E43 is the residue to look at first on this target. It is an acidic side chain on a helical face that is otherwise mostly greasy, with L28, L29, L32, A33 and I36 nearby and P47, F51 and S61 further along the site. A binder here has to satisfy one negative charge and cover a lot of hydrophobic surface at the same time.

The target is an unannotated protein from a freshwater metagenome, possibly one domain of something longer. The binder is a nanobody, numbered sequentially along the chain shown. Every structure below, and every gain, loss or absence of change, is a computed estimate, not a measurement.

Target sequence: MENVEVRFFAAARAATKIEQITVDSATLLEILATCIATYPELERVIPQCSFLIDGTVNHDSSLVIKGGSQVDVLPKFAGG

Starting nanobody: EVQLVESGGGLVQAGGSLRLSCVASGIKLDDILQAWYRQPPGNERDWVATINGDKANIADSVKGRFTVSRDNAKNTLYLQMNSLEPEDTATYYCWDLLSLIWGQGTLVTVSS

Folding the sequences together gives this model.
């Protein structure tokens, strides 16, 4: 069974202090909730993020992220 | 279909109090992450508070003056703001992990 790769960028990477983790296939909501439970500092970063699923922006938290997919956690204020 | 609507803002004198409401529709708020942020005029959106389950975290700049709460029966997130200062002038926004959306904002103006 393939896992989902979650990559953290900018302020999200600073909050987790790690570039990426793997998680089981789940909805985007469940994956983000797991990340916040694991890295509590994410809770005030996540509201400012976009989420890319295999390179495509997604705002549907109910989307099931299949094994082998990649989730990028990108704060909107990546510049500056 | 899914909406978060903030209300309760307005003009208040320094030292005053306001309670902001964020009513959700199209979703049912749950014991997951919700947040309050604010955007002062001409500035970026700043974190004010989060509530996750029963645990609340409040920004240091407003700690002791602001509290956050959620009433799941009313599908509403609240921000109680006491001892308001002119620096608290901003548009206040709510956000929800289930919906991943922001509300439209409610303006708070604190006069000296």
């Amino acid at each position: 069974m393939e896992n989902v790769e979650v990559r953290f960028f900018a302020a999200a990477r600073a909050a987790t202090k790690i570039e990426q983790i793997t998680v089981d296939s789940a909805t985007l909501l469940e994956i983000l909730a797991t990340c916040i439970a694991t890295y509590p500092e994410l809770e005030r970063v996540i509201p400012q993020c976009s989420f890319l699923i295999d390179g495509t922006v997604n705002h549907d938290s109910s989307l099931v992220i299949k094994g082998g997919s990649q989730v990028d956690v990108l704060p909107k204020f990546a510049g500056g | 279909e899914v909406q978060l609507v903030e209300s309760g803002g307005g003009l208040v004198q320094a030292g005053g109090s306001l309670r902001l409401s964020c009513v959700a529709s199209g979703i049912k708020l749950d014991d997951i992450l919700q947040a309050w942020y604010r955007q002062p005029p001409g500035n970026e959106r700043d974190w004010v508070a989060t509530i996750n389950g029963d645990k609340a975290n409040i920004a240091d700049s407003v700690k002791g003056r602001f509290t956050v709460s959620r009433d799941n029966a009313k599908n509403t997130l609240y921000l109680q703001m006491n001892s308001l200062e002119p620096e608290d002038t901003a548009t206040y926004y709510c956000w929800d992990l289930l919906s991943l959306i922001w509300g439209q904002g409610t303006l708070v103006t604190v006069s000296s």

In the starting model, binder residues L33, T50 and N57 gather around E43. W95, L97 and L100 in CDR3 cover hydrophobic ground, while framework residues Y37, W47 and W102 hold the R44 to Q48 stretch. Each round changes the current lead, and a change is kept only if it ranks higher.

## Round 1: N52D

The replacement is N52D in CDR2, and the predicted effect is negative, so the current lead stays as it is. N52 makes only slight contact with the target's I36 and E43, and D52 has no steady contact at all. A likely reason is charge: aspartate brings a second negative group close to E43.

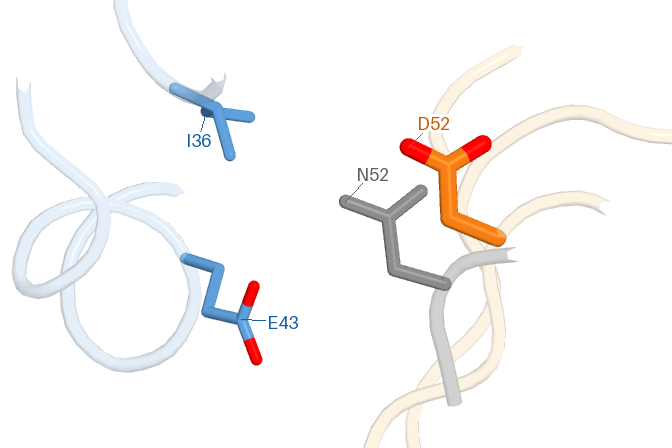
Close-up of N52D, with the old side chain in gray, the new one in orange and target residues I36 and E43 in blue. Only one of the repeated predictions is pictured each time, with dashes for its possible hydrogen bonds; the description keeps to bonds found in a majority of the models.

## Round 2: L33A, L98I and L100A

With L33A in CDR1 and L98I and L100A in CDR3, the predicted effect is strongly negative; none is kept. Before the change, L33 packs against E43, L100 packs against F51 and S61, and the backbone of L98 hydrogen-bonds to S61. Afterward the model has no trustworthy placement for the binder. Two leucines shrinking to alanine probably costs hydrophobic contact, but this round can't divide the blame.

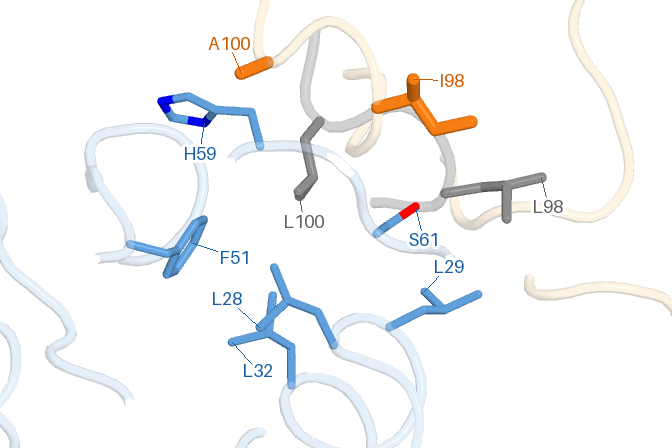
Close-up of L98I and L100A near target residues L28, L29, L32, F51, H59 and S61.

## Round 3: L33F

For L33F, again in CDR1, the predicted effect is negative, and leucine stays. On paper the contacts look richer: F33 still packs on E43 and adds I36, and neighboring I32 now packs on the target's L29. The contact list therefore doesn't explain the loss. The bulkier ring may simply fit less well.

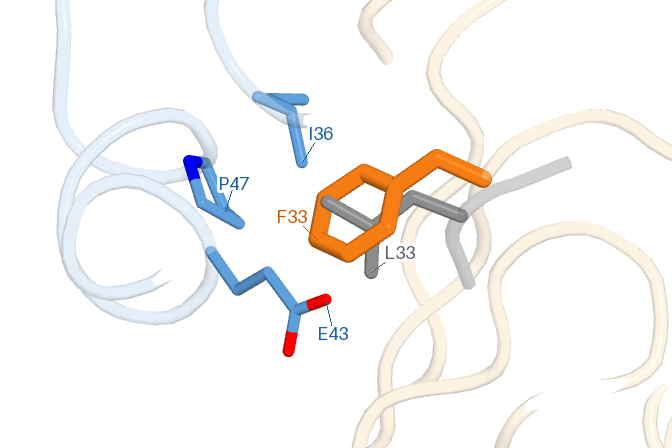
Close-up of L33F beside target residues I36, E43 and P47.

## Round 4: L33A

Here L33A is made alone, and the predicted effect is strongly negative. The current lead is unchanged. L33 rests on E43; with alanine there, the binder's position can no longer be modelled with confidence. Lost side-chain size is the plausible cause, and this one replacement is enough to undo the predicted interface without the other two from round 2.

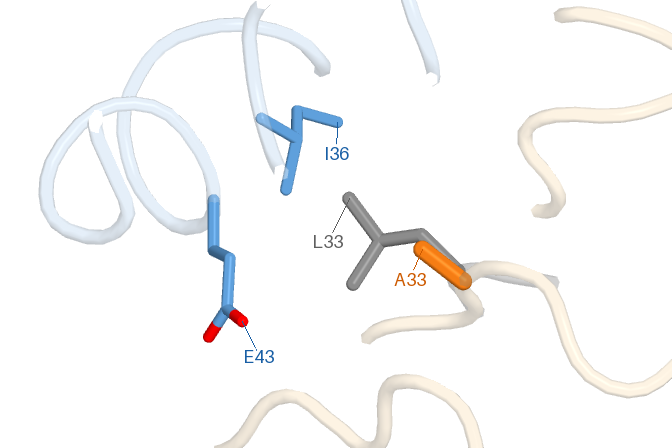
Close-up of L33A near target residues I36 and E43.

## Round 5: T50R, W95L and L98E

T50R in CDR2 joins W95L and L98E in CDR3, and a strongly negative predicted effect follows; all three are dropped. T50 hydrogen-bonds to E43 and packs against it, W95 covers I46 and P47, and L98 offers its backbone to S61. None of those contacts can be relied on in the new model. Trading tryptophan for leucine gives up aromatic surface, which may matter, though the three changes can't be told apart.

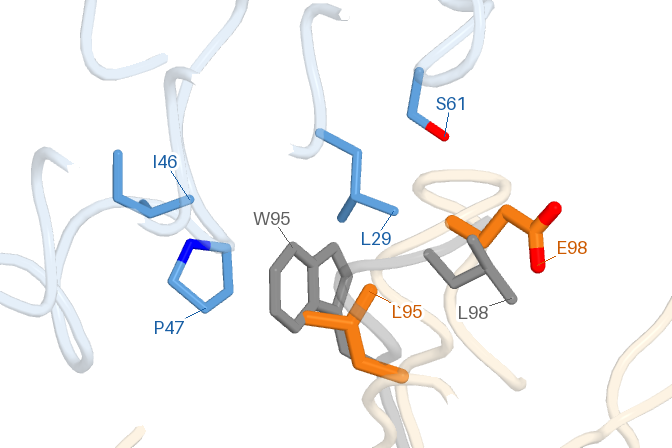
Close-up of W95L and L98E around target residues L29, I46, P47 and S61.

## Round 6: T50G, L97A and S99D

The set is T50G in CDR2 plus L97A and S99D in CDR3. Its predicted effect is strongly negative, and the current lead carries on. T50 loses the side chain that meets E43, L97 loses most of the bulk that packs on L29 and L32, and S99, which had only a light touch on H59, becomes charged. The binder no longer has a dependable pose. Smaller side chains at 50 and 97 are a reasonable suspicion, not a proven cause.

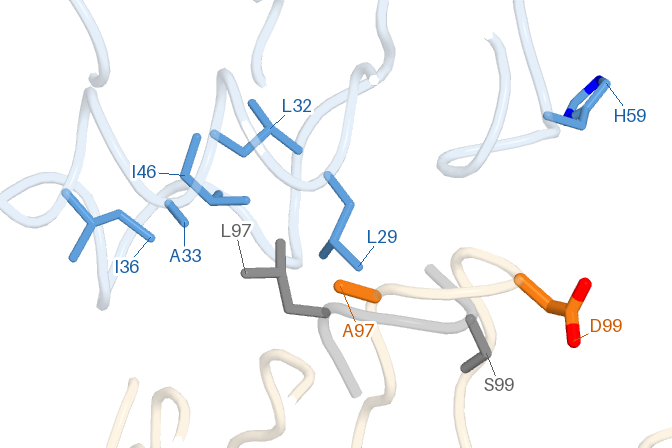
Close-up of L97A and S99D with target residues L29, L32, A33, I36, I46 and H59.

## Round 7: L33Y

L33Y puts a tyrosine in CDR1, and the predicted effect is strongly negative; L33 is retained. Y33 packs on both I36 and E43, much as phenylalanine does. The difference is next door, where T50 loses its hydrogen bond to E43. The larger polar ring may disturb that neighbor, which would fit a heavier penalty than for L33F.

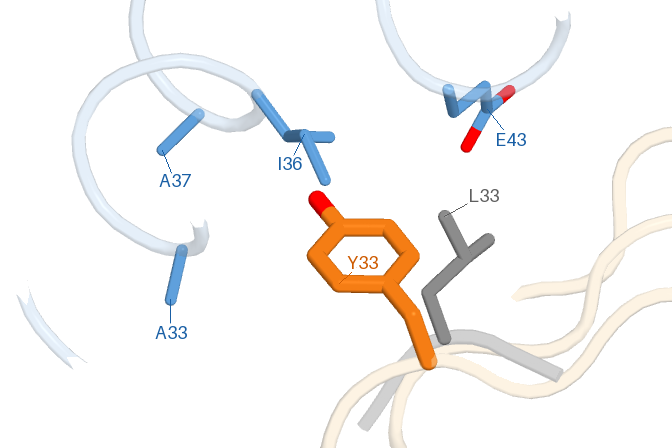
Close-up of L33Y near target residues A33, I36, A37 and E43.

## Round 8: N57L, L97F and L98I

N57L in CDR2 is combined with L97F and L98I in CDR3. The predicted effect is strongly negative, so nothing is carried forward. N57 starts with a hydrogen bond to E43, L97 with packing on L29 and L32, and L98 with its backbone bond to S61. The new model gives no reliable placement. Leucine can't replace asparagine's side-chain hydrogen bond, which may contribute, but the other two changes are just as open to suspicion.

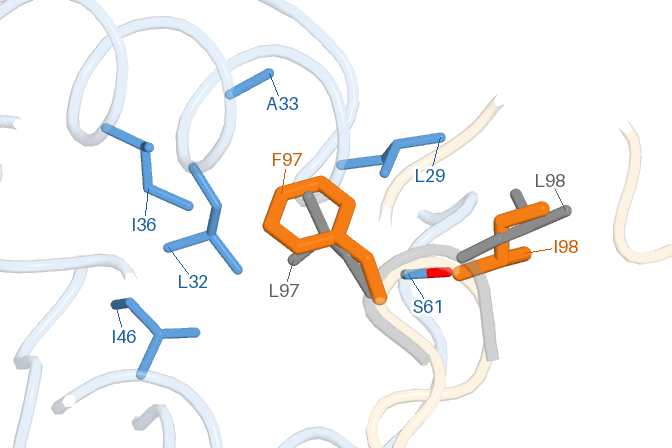
Close-up of L97F and L98I by target residues L29, L32, A33, I36, I46 and S61.

## Round 9: I32Y, L33N and L97Y

I32Y and L33N in CDR1 come with L97Y in CDR3, and the predicted effect is again strongly negative; the current lead stands. I32 only brushes L29, whereas L33 packs on E43 and L97 on L29 and L32. After the change the pose is too uncertain to read contacts from. All three replacements add polarity beside a greasy surface, a plausible shared problem.

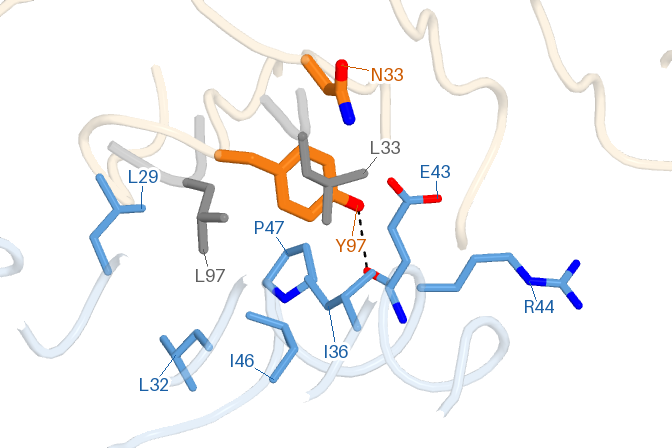
Close-up of L33N and L97Y among target residues L29, L32, I36, E43, R44, I46 and P47.

## Round 10: A35F, L97D and L98N

Take A35F in CDR1 with L97D and L98N in CDR3: the predicted effect is strongly negative, and the lead is not updated. A35 sits lightly against P47, L97 packs on L29 and L32, and L98 bonds to S61 through its backbone. The model can't place the changed binder confidently. An aspartate facing two leucines is the easiest mismatch to picture, but it isn't isolated here.

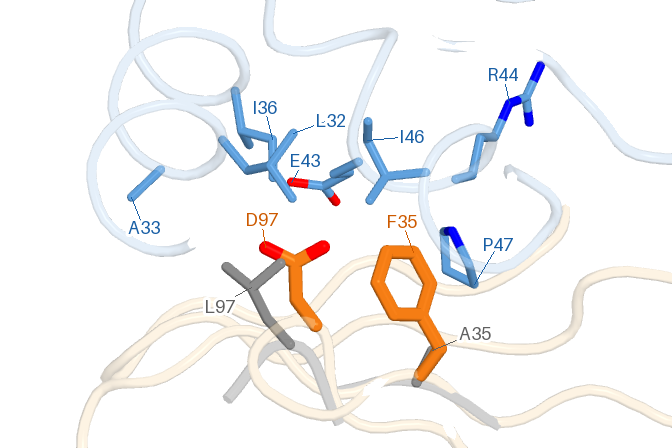
Close-up of A35F and L97D, with the variant laid onto the earlier design's pose, near target residues L32, A33, I36, E43, R44, I46 and P47.

## Round 11: L100W

L100W is a single CDR3 replacement, and its predicted effect is strongly negative. L100 remains. The leucine packs on F51 and S61; with tryptophan, no credible pose comes back. Since the new side chain is also hydrophobic, excess size is the likelier trouble.

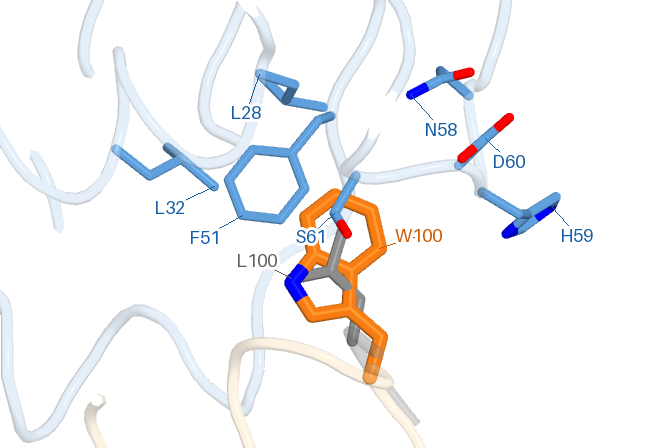
Close-up of L100W beside target residues L28, L32, F51, N58, H59, D60 and S61.

## Round 12: L33Q

Back in CDR1, L33Q has a strongly negative predicted effect, and the leucine is kept. L33 packs on E43, but Q33 leaves the binder without a settled placement. Glutamine is not much different in size, so its polarity is the probable fault: being near E43 doesn't make this a polar position.

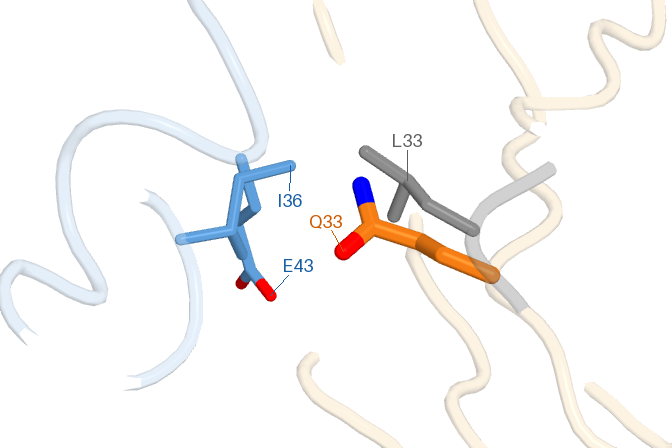
Close-up of L33Q near target residues I36 and E43.

## Round 13: I32L

I32L, in CDR1, has a positive predicted effect and becomes part of the current lead. I32 makes only slight contact with L29, while L32 packs on it properly. Both side chains are hydrophobic and equal in size, so the altered branching probably lets leucine reach its partner better.

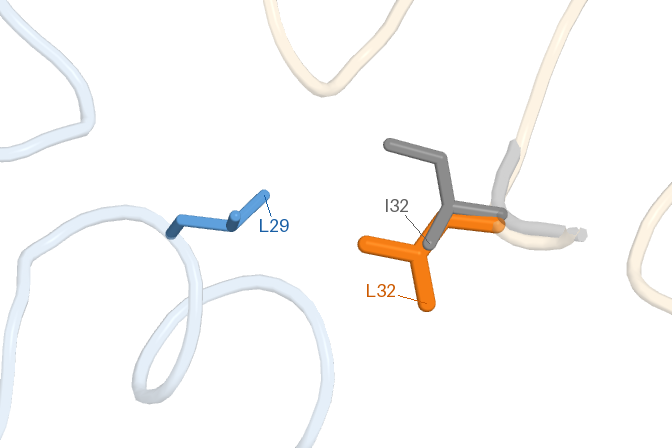
Close-up of I32L against target residue L29.

## Round 14: D30S, N52R and L98G

D30S in CDR1, N52R in CDR2 and L98G in CDR3 arrive together, and the predicted effect is positive; all three are carried forward. Residue 30 has no steady target contact before or after. R52 packs on I36 and forms a salt bridge with E43, where N52 made only slight contact. G98 keeps the backbone hydrogen bond to S61. Opposite charges at 52 and 43 offer the clearest explanation, but the shares of the three aren't separated.

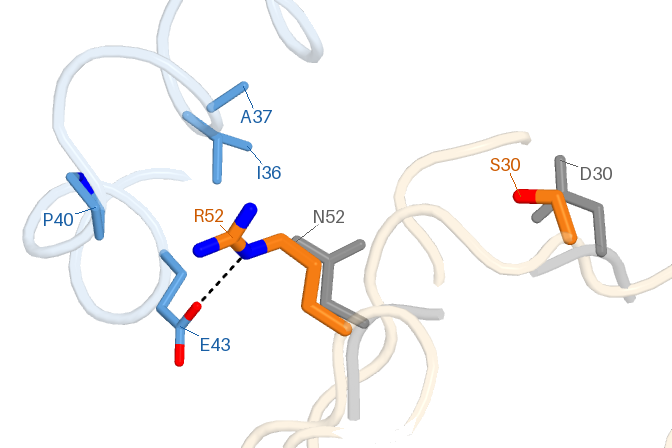
Close-up of D30S and N52R near target residues I36, A37, P40 and E43.

## Round 15: G98K

For G98K in CDR3 the predicted effect is positive, and lysine joins the current lead. The backbone bond to S61 survives, and K98 also packs on L29. Glycine has no side chain to offer, so the gain plausibly comes from lysine's long carbon chain.

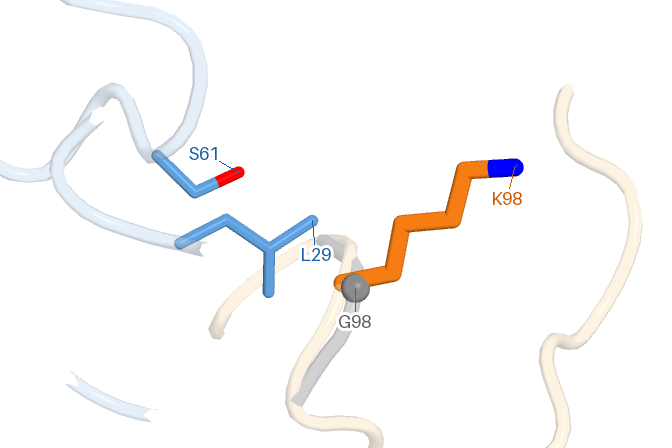
Close-up of G98K with target residues L29 and S61.

## Round 16: N57V, L97G and K98H

N57V in CDR2 is made with L97G and K98H in CDR3; the predicted effect is strongly negative, and the lead is untouched. N57 hydrogen-bonds to E43, L97 now packs on L29, L32 and I36, and K98 holds L29 and S61. No dependable pose remains. Glycine at 97 removes a whole hydrophobic side chain, a likely but unisolated cost.

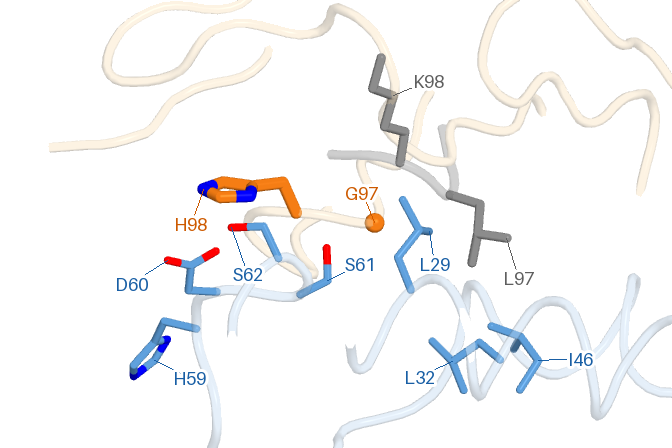
Close-up of L97G and K98H around target residues L29, L32, I46, H59, D60, S61 and S62.

## Round 17: L32N, L33G and K98L

L32N and L33G in CDR1 accompany K98L in CDR3, with a strongly negative predicted effect, so none is adopted. L32 and K98 both pack on L29, and L33 packs on E43. The new model doesn't support any of these contacts with confidence. Losing hydrophobic side chains at 32 and 33 may be the main damage, and K98L can't be judged from this set.

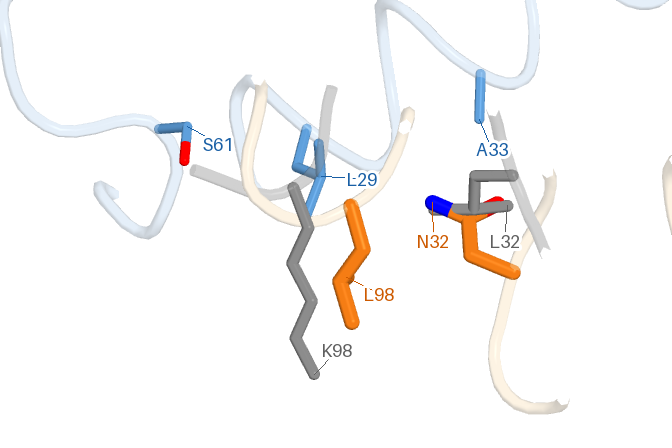
Close-up of L32N and K98L near target residues L29, A33 and S61.

## Where it ends up

The overall best is the lead from round 15, carrying D30S, I32L, N52R and L98K relative to the start. Against that start, the predicted effect is strongly positive.

Final nanobody: EVQLVESGGGLVQAGGSLRLSCVASGIKLSDLLQAWYRQPPGNERDWVATIRGDKANIADSVKGRFTVSRDNAKNTLYLQMNSLEPEDTATYYCWDLKSLIWGQGTLVTVSS

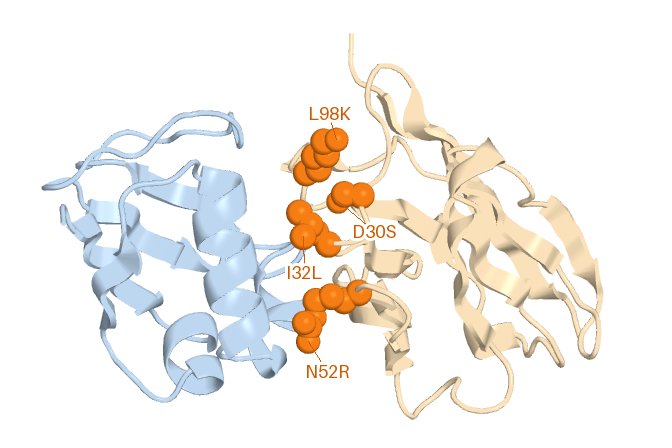
The whole final complex, with the target in pale blue, the binder in pale orange and the side chains that differ from the start as orange spheres.

## What this target wants

The predictions favor meeting E43 with a mix of chemistry: a positive side chain at 52, small polar residues at 50 and 57, and leucine at 33. Position 33 is the best tested. Alanine, glutamine, phenylalanine and tyrosine all lose there on their own, so keep a mid-sized hydrophobic residue. Avoid an acid at 52.

Around L29, L32 and I36, they favor leucine at 32 and 97. Every replacement tried at 97 loses, but always in company, so that lesson is less certain. Position 98 needs its backbone bond to S61, and lysine there beats glycine. Leucine at 100 suits F51 and S61, and tryptophan is too much. Keep W95 over I46 and P47, though its one replacement was never tested alone, and leave framework Y37, W47 and W102 in place, since they contact the R44 to Q48 stretch and were never varied.

Finally, don't just count contacts: L33F gains some and still ranks lower.